The target was the Hypervirulence associated protein TUDOR domain-containing protein from Eurotiales.

Target sequence: MPAFQTGQRVTYKPVGGRESHTSESVGVIRDVSTHNTTMTGRMVEASQEEPRYEIENEHTRKRSAVKESNILGPAE

Starting nanobody, numbered sequentially along the chain: QLQLVESGGGLVQAGGSLRLSCTASGSTYDMGWFRQGPGKEREFVAVILRSSGKTYYVDSVKGRFTISRDNAKNTLYLQMNSLKSEDTAVYYCAAIRSRYGGWNYWGKGTRVTVSS

Predicted complex (target, then binder):
Amino acid sequence: MPAFQTGQRVTYKPVGGRESHTSESVGVIRDVSTHNTTMTGRMVEASQEEPRYEIENEHTRKRSAVKESNILGPAE
Amino acid sequence: QLQLVESGGGLVQAGGSLRLSCTASGSTYDMGWFRQGPGKEREFVAVILRSSGKTYYVDSVKGRFTISRDNAKNTLYLQMNSLKSEDTAVYYCAAIRSRYGGWNYWGKGTRVTVSS
């Protein structure tokens, strides 16, 4: 079951995992999928246990398809 | 199988305070609080990261709520101050079991009602 829903602002890492030293980004969730689908022009795998999120970076407006493990928490 | 049990909910007047607790039956990775108000979708309230101890809060509670964790007791806390009627919700404790996993472990929730 997805922890997050469309419209929510979140802090996430588009590159690297939760413990990586890569920069945090803030974005808005634009789509949530619990089944295999297309996001950002690519097929992504998704399930209820491992949902996939399309997030739009609020500064660059670029969209990324990320796993729930890449979402750190709410936006500050 | 990991179990999370929340406590500390109740009825409180606006401006008041409550402290929620969540005891985990085993080790966890990141832990957090979510809430679902009447007629609303569930929202992320606060998280504390296991490795760094860094915390994140939804904007509407920042400065009023404090998340903390006692690893020796496997217990997560949420100190809620300056409560408002819009904080009325069922509050859920949630956990990540590993640094690669999602939010797959949830308590049954504890109800907080803020009266004006």
């Amino acid at each position: 079951m997805p922890a997050f829903q469309t419209g929510q602002r979140v802090t996430y890492k588009p590159v690297g995992g939760r413990e990586s030293h890569t920069s945090e980004s803030v974005g808005v969730i634009r789509d949530v999928s619990t089944h295999n689908t297309t996001m950002t022009g690519r097929m992504v795998e998704a399930s209820q246990e491992e949902p996939r999120y399309e997030i739009e970076n609020e500064h660059t407006r670029k969209r990324s398809a990320v796993k729930e493990s890449n979402i750190l928490g709410p936006a500050e | 199988q990991l179990q999370l049990v929340e406590s500390g909910g109740g009825l409180v007047q606006a401006g008041g305070s409550l402290r929620l607790s969540c005891t985990a039956s085993g080790s966890t990775y990141d832990m957090g609080w979510f809430r679902q108000g009447p007629g609303k979708e569930r929202e992320f309230v606060a998280v504390i990261l296991r490795s760094s101890g860094k915390t994140y809060y939804v904007d509407s509670v920042k400065g009023r709520f404090t998340i903390s964790r006692d690893n020796a007791k496997n217990t997560l806390y949420l100190q809620m101050n300056s409560l408002k009627s819009e904080d009325t919700a069922v509050y859920y404790c949630a956990a990540i079991r590993s640094r690669y996993g999602g939010w797959n472990y949830w308590g049954k929730g504890t109800r907080v009602t803020v009266s004006s």

The structures and binding effects described here, however plausible, were computed rather than measured.

The first step made G101P, and predicted affinity went sharply down. G101, in the binder's CDR3 loop, had only grazed target S69, and the variant could not be placed reliably on the target. With so little contact to lose, the likely problem was proline itself, which restricts the backbone where glycine leaves it flexible.

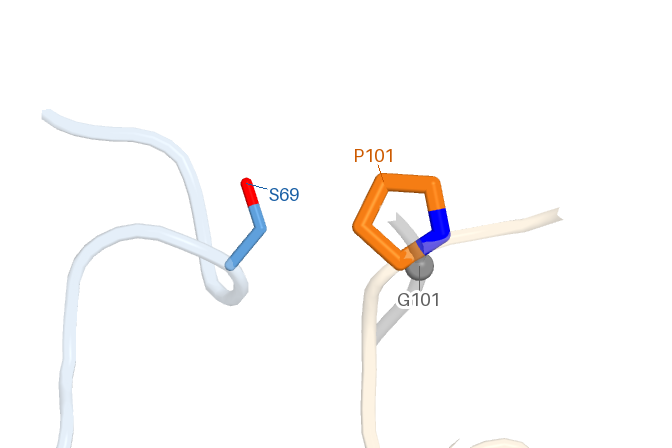
G101P laid onto the earlier pose near target S69, with the old side chain gray, the new one orange and target residues blue. In every panel, a dashed line is a polar contact in that particular model; a bond that most other predictions lack is treated as absent in the text.

The G101A variant came next, and the computed verdict was inconsequential. Alanine brushed target S69 as lightly as glycine had. The position apparently had room for a methyl group but gained nothing from it, so the starting design remained the running best.

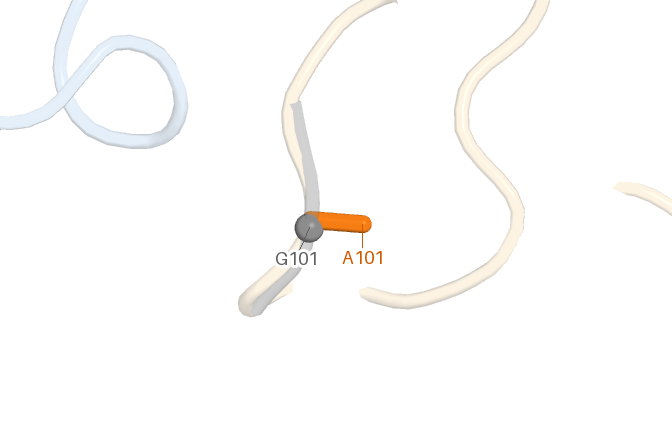
G101A, with no target residue near enough to be drawn.

I called Y56F a heavy loser for predicted binding. Binder Y56, on the flank of CDR2, had rested against target T11, E24, L72, P74 and E76 and hydrogen-bonded to E24. Phenylalanine lacks only the hydroxyl, yet no dependable binding mode emerged. An aromatic ring here may have needed that polar anchor to sit properly.

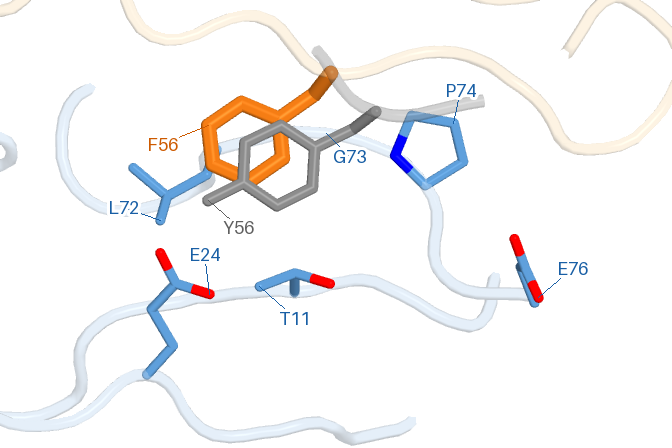
Y56F among target T11, E24, L72, P74 and E76.

With I96Y, the binder was predicted to bind the target less readily. I96, at the base of CDR3, had leaned against target R18, and the tyrosine variant's placement was uncertain. The larger, stiffer ring perhaps fitted poorly in a space that suited isoleucine.

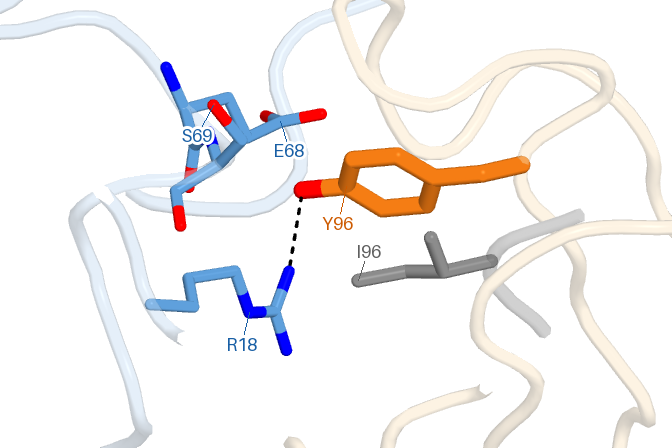
I96Y beside target R18, E68 and S69.

G102F was unfavorable for modelled binding. This CDR3 glycine had made only glancing contact with target E68, and the variant settled into no clear arrangement. The nearby target surface was rich in glutamates, whose charged groups would probably gain little from a hydrophobic ring.

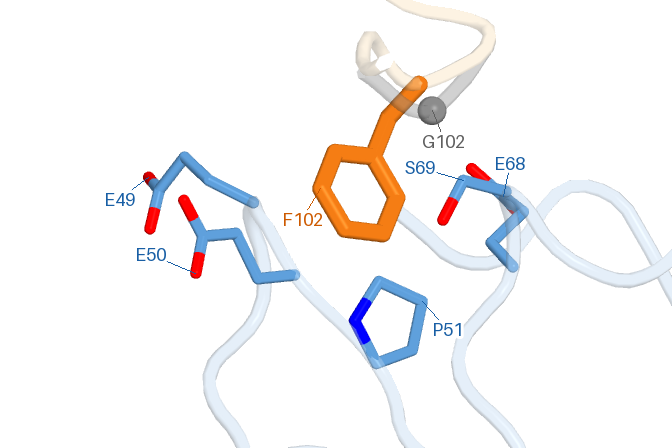
G102F near target E49, E50, P51 and E68.

When R99E+N104T was made, binding was expected to be poorer. In CDR3, R99 had lain against target E19, while N104 had hydrogen-bonded to the backbone of target E49. The variant gave no trustworthy complex. Either the charge reversal or the loss of the asparagine amide could have mattered, and the step did not separate them.

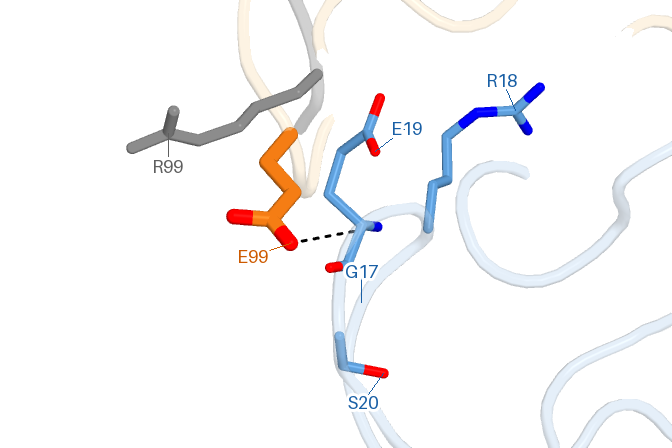
R99E beside target G17, R18, E19 and S20.

For Y56W, predicted affinity fell steeply. Tyrosine's packing and its hydrogen bond to target E24 gave way to an unresolved interface. Tryptophan is bulkier and holds its hydrogen-bond donor elsewhere, so this result, like Y56F, suggested that being aromatic was not enough at binder position 56.

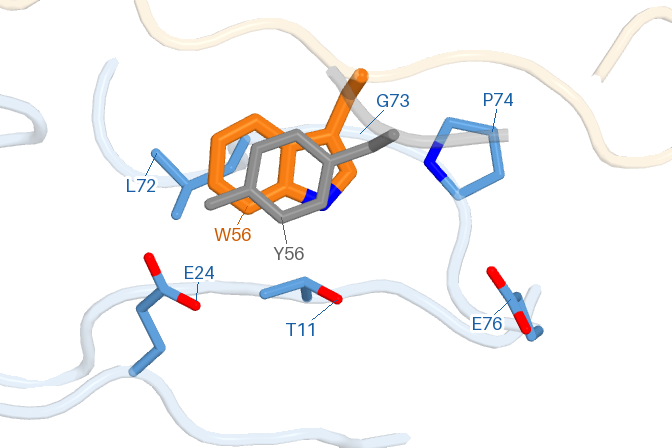
Y56W among target T11, E24, L72, P74 and E76.

The Y56Q+G102H variant drew a computed verdict of strongly detrimental. It replaced the well-packed binder tyrosine with a flexible polar chain and put a ring where glycine had skimmed target E68. No reliable pose remained. Earlier steps had shown both positions to be sensitive, so neither edit could take the blame alone.

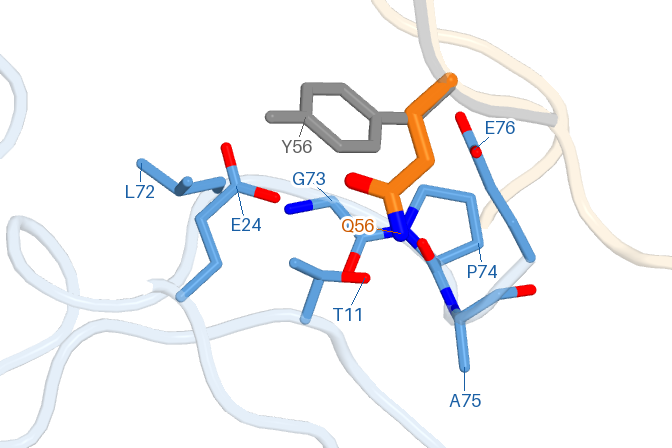
Y56Q laid onto the earlier pose, with target T11, E24, L72, P74 and E76.

I counted L49Y+G101F a loser by a wide margin for predicted binding. Binder L49, at the start of CDR2, had scarcely reached target R18 and L72, and G101 had scarcely reached target S69. The variant could not be positioned with confidence. One or both rings may have been too large, since a light contact need not mean spare room.

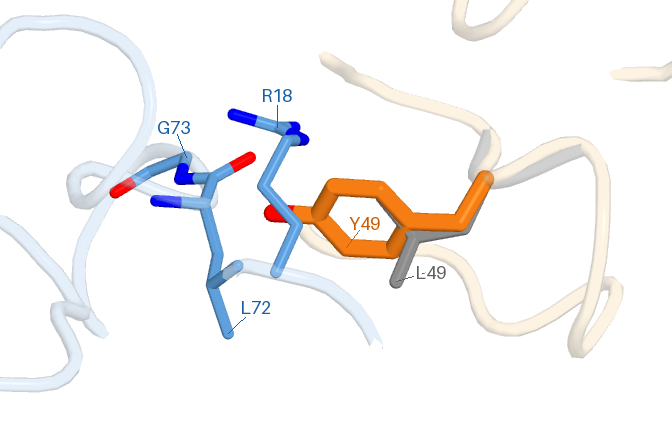
L49Y laid onto the earlier pose, with target R18, L72 and G73.

With G102R, the binder was predicted to bind the target more readily. Where glycine had offered almost nothing, arginine formed a salt bridge with target E68, hydrogen-bonded to the backbones of target M1 and E49, and lay along target E49, P51 and E68. Its long reach and positive tip plausibly suited this acidic patch in a way phenylalanine had not.

Elsewhere, binder V47 gained contact with target P74, while binder F34, Y56 and I96 lost their packing against target A3, L72 and R18, respectively. G102R was carried forward in the running best.

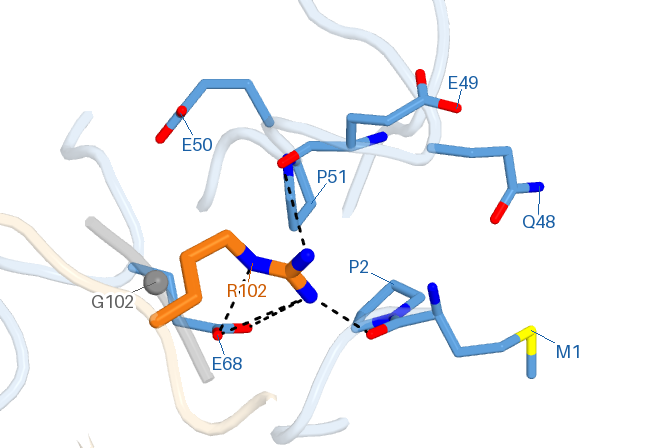
G102R among target M1, E49, E50, P51 and E68.

R102W was highly unfavorable for modelled binding. It removed the arginine that had bridged to target E68 and bonded to the target backbone, and no convincing complex was left. Together with G102F, this implied that the patch rewarded charge and hydrogen bonding more than bulk. Arginine stayed.

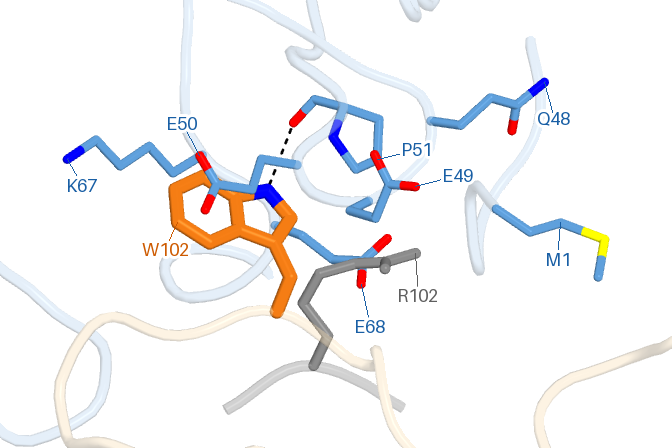
R102W among target M1, E49, E50, P51 and E68.

When Y100T was made, binding was expected to be comparable. Both side chains at this CDR3 position only brushed target S69, so the ring seemed to contribute little in this design. The edit was not kept.

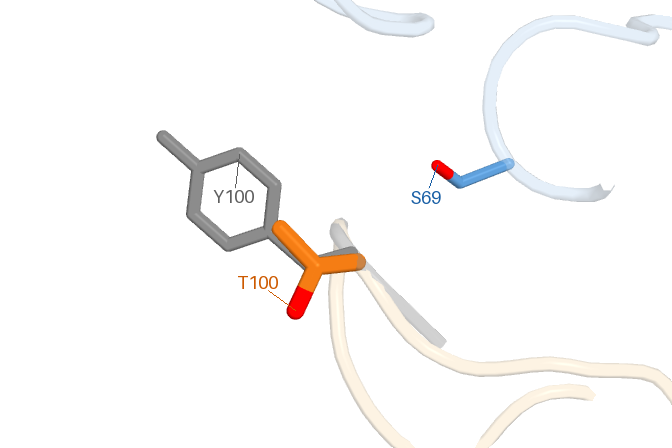
Y100T near target S69.

For L49K, predicted affinity dropped a long way. Leucine had sat at the edge of target R18 and L72. Lysine added a hydrogen bond to the L72 backbone but brought its positive charge close to that of R18. Binder G101 also gained a backbone hydrogen bond to target R18, and binder V47 lost contact with target P74. Repulsion probably outweighed the new bonds.

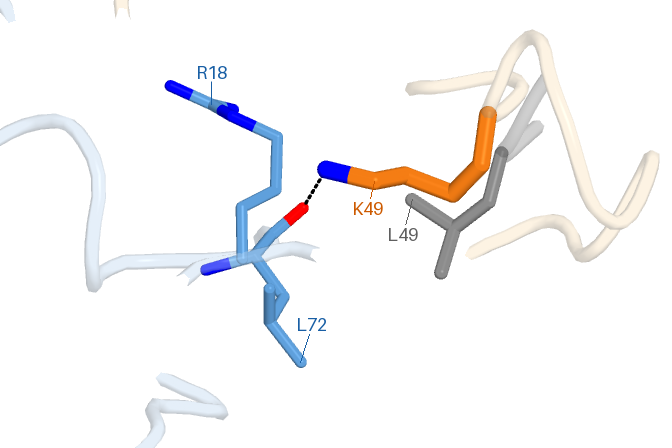
L49K beside target R18 and L72.

The computed verdict on R99D+R102G was severely detrimental. The binder gave up both the arginine resting on target E19 and the one anchored at target E68, and its placement became uncertain. Undoing G102R was a plausible cause, but the pair could not reveal what R99D did alone.

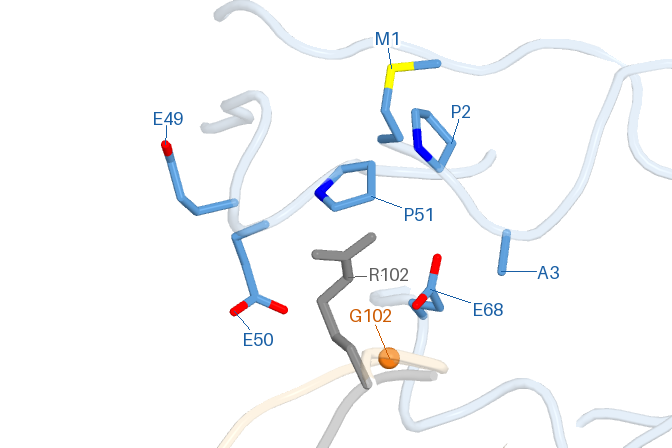
R102G laid onto the earlier pose, with target M1, E49, E50, P51 and E68.

I called Y29S neutral for predicted binding. In CDR1, Y29 had touched target R18 and E19 and hydrogen-bonded to E19, whereas serine made no lasting contact. Meanwhile, binder F34 and I96 regained their packing against target A3 and R18, which may have offset the loss. The running best kept its tyrosine.

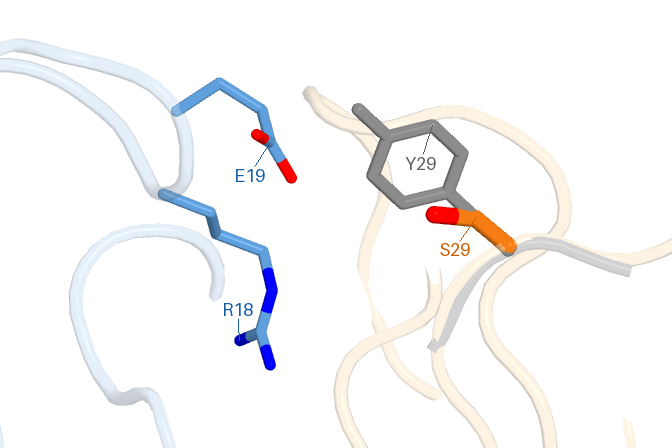
Y29S near target R18 and E19.

With S51H+Y56L, the binder was predicted to engage the target more readily. In CDR2, H51 packed against target E19 where serine had made a hydrogen bond. L56 lost tyrosine's bond to target E24 but kept contact with target T11 and P74 and added L72. Binder R99 also gained a salt bridge with target E19.

The hydroxyl at position 56 was therefore dispensable in this setting, perhaps because leucine fitted the largely nonpolar surface better than an unanchored ring. Neither edit was tested alone, so credit went to the pair, and both entered the running best.

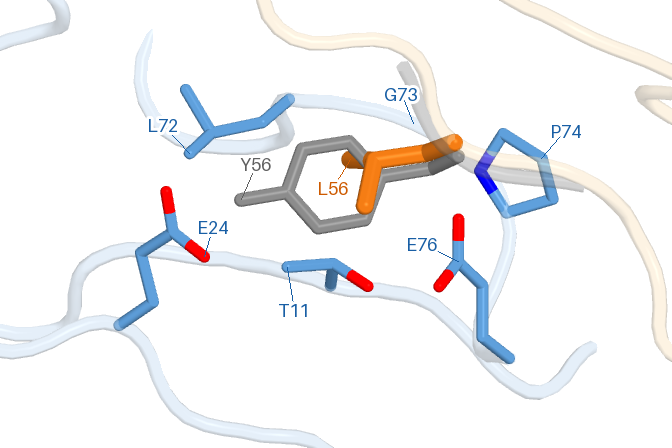
Y56L among target T11, E24, L72, P74 and E76.

W103S was very unfavorable for modelled binding. W103, late in CDR3, had pressed against target A3, F4 and E68 and made a backbone hydrogen bond to E68. With serine, no credible binding mode was found. So small a side chain presumably could not replace tryptophan's broad hydrophobic face.

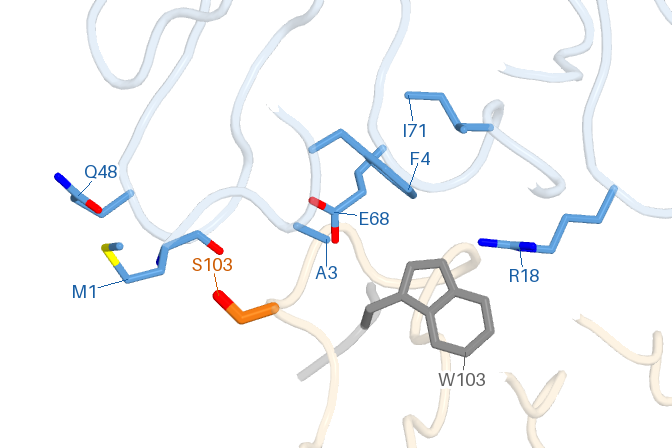
W103S laid onto the earlier pose, with target A3, F4, E68 and I71.

When T55K was made, binding was expected to stay much the same. Binder position 55 hardly reached target E76 with either residue, and the added positive charge produced no salt bridge. Binder L49 picked up contact with target L72 as binder V47 lost it with target P74. Threonine was retained.

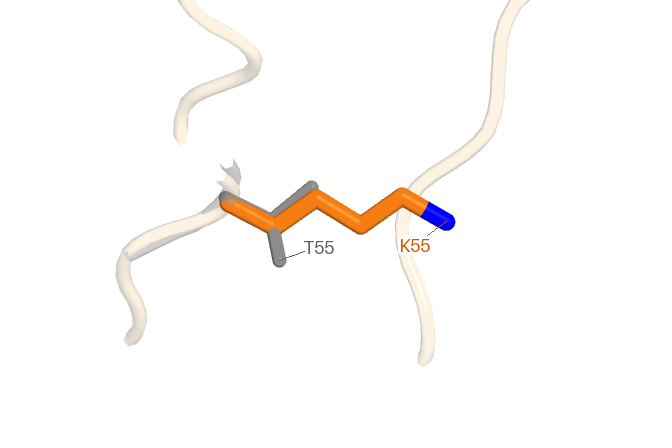
T55K, with no target residue near enough to be drawn.

For R99D alone, predicted affinity went up. Arginine had made a backbone hydrogen bond to target R18, along with packing and a salt bridge at target E19. Aspartate instead nestled against target G17 and R18 and hydrogen-bonded to the backbones of R18 and E19. A short carboxylate is well suited to accepting bonds from backbone amides, which may explain the gain. It also suggested that the earlier loss with R99E+N104T arose from glutamate's extra length or from the partner edit.

Binder R42 gained a hydrogen bond to the target P2 backbone, and binder L49 met target E19. On the other hand, binder Y29 lost its bond to target E19, binder D30 came near that same negative charge, and binder V47 lost contact with target P74. R99D was kept.

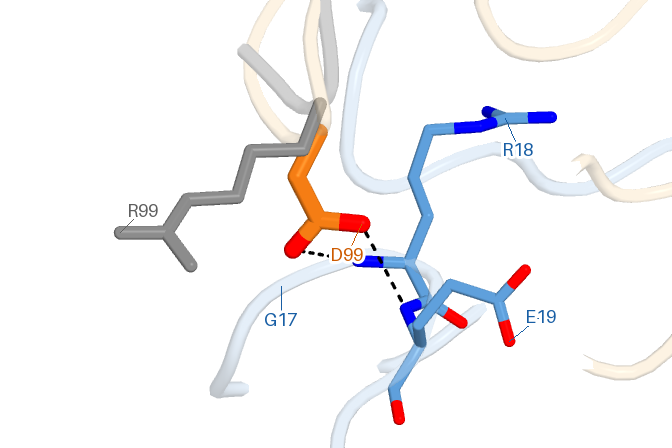
R99D beside target G17, R18 and E19.

The best design overall carried S51H+Y56L+R99D+G102R. Its predicted binding ranked far above that of the start, and its interface was modelled with confidence.

Final sequence: QLQLVESGGGLVQAGGSLRLSCTASGSTYDMGWFRQGPGKEREFVAVILRHSGKTLYVDSVKGRFTISRDNAKNTLYLQMNSLKSEDTAVYYCAAIRSDYGRWNYWGKGTRVTVSS

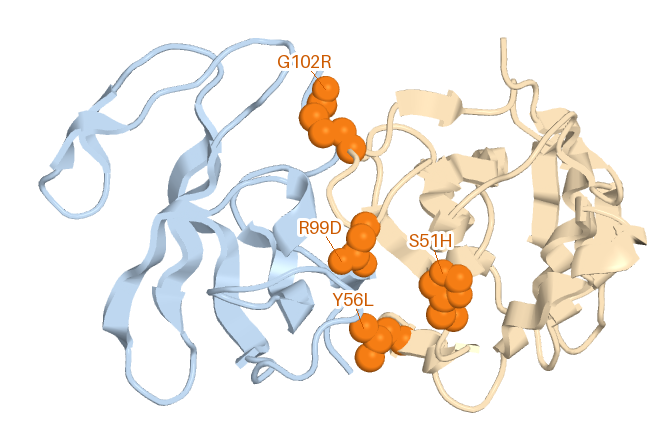
The final complex, with the target pale blue, the binder pale orange and the side chains that differ from the start as orange spheres.

The predictions favored a binder whose CDR3 matched neighboring parts of the target with different chemistry. They preferred a long, positive arginine at 102 for the acidic patch around target E49 and E68, a broad tryptophan at 103 over target A3 and F4, and a short aspartate at 99 against the backbone of target R18 and E19. At binder position 56 they favored leucine, in company with H51, over the surface formed by target T11, L72 and P74. Other modelled support, never tested by edits, came from binder F44 and V58 on target P74 and from salt bridges joining binder D30 to target R18 and binder K54 to target E24.

On the binder, the predictions disfavored proline at 101, large aromatics at 96 or 102, phenylalanine or tryptophan at 56, serine at 103, and lysine at 49, close to target R18. Binder positions 29, 55 and 100 tolerated the edits tried, as 101 tolerated alanine, but none of those edits improved predicted binding.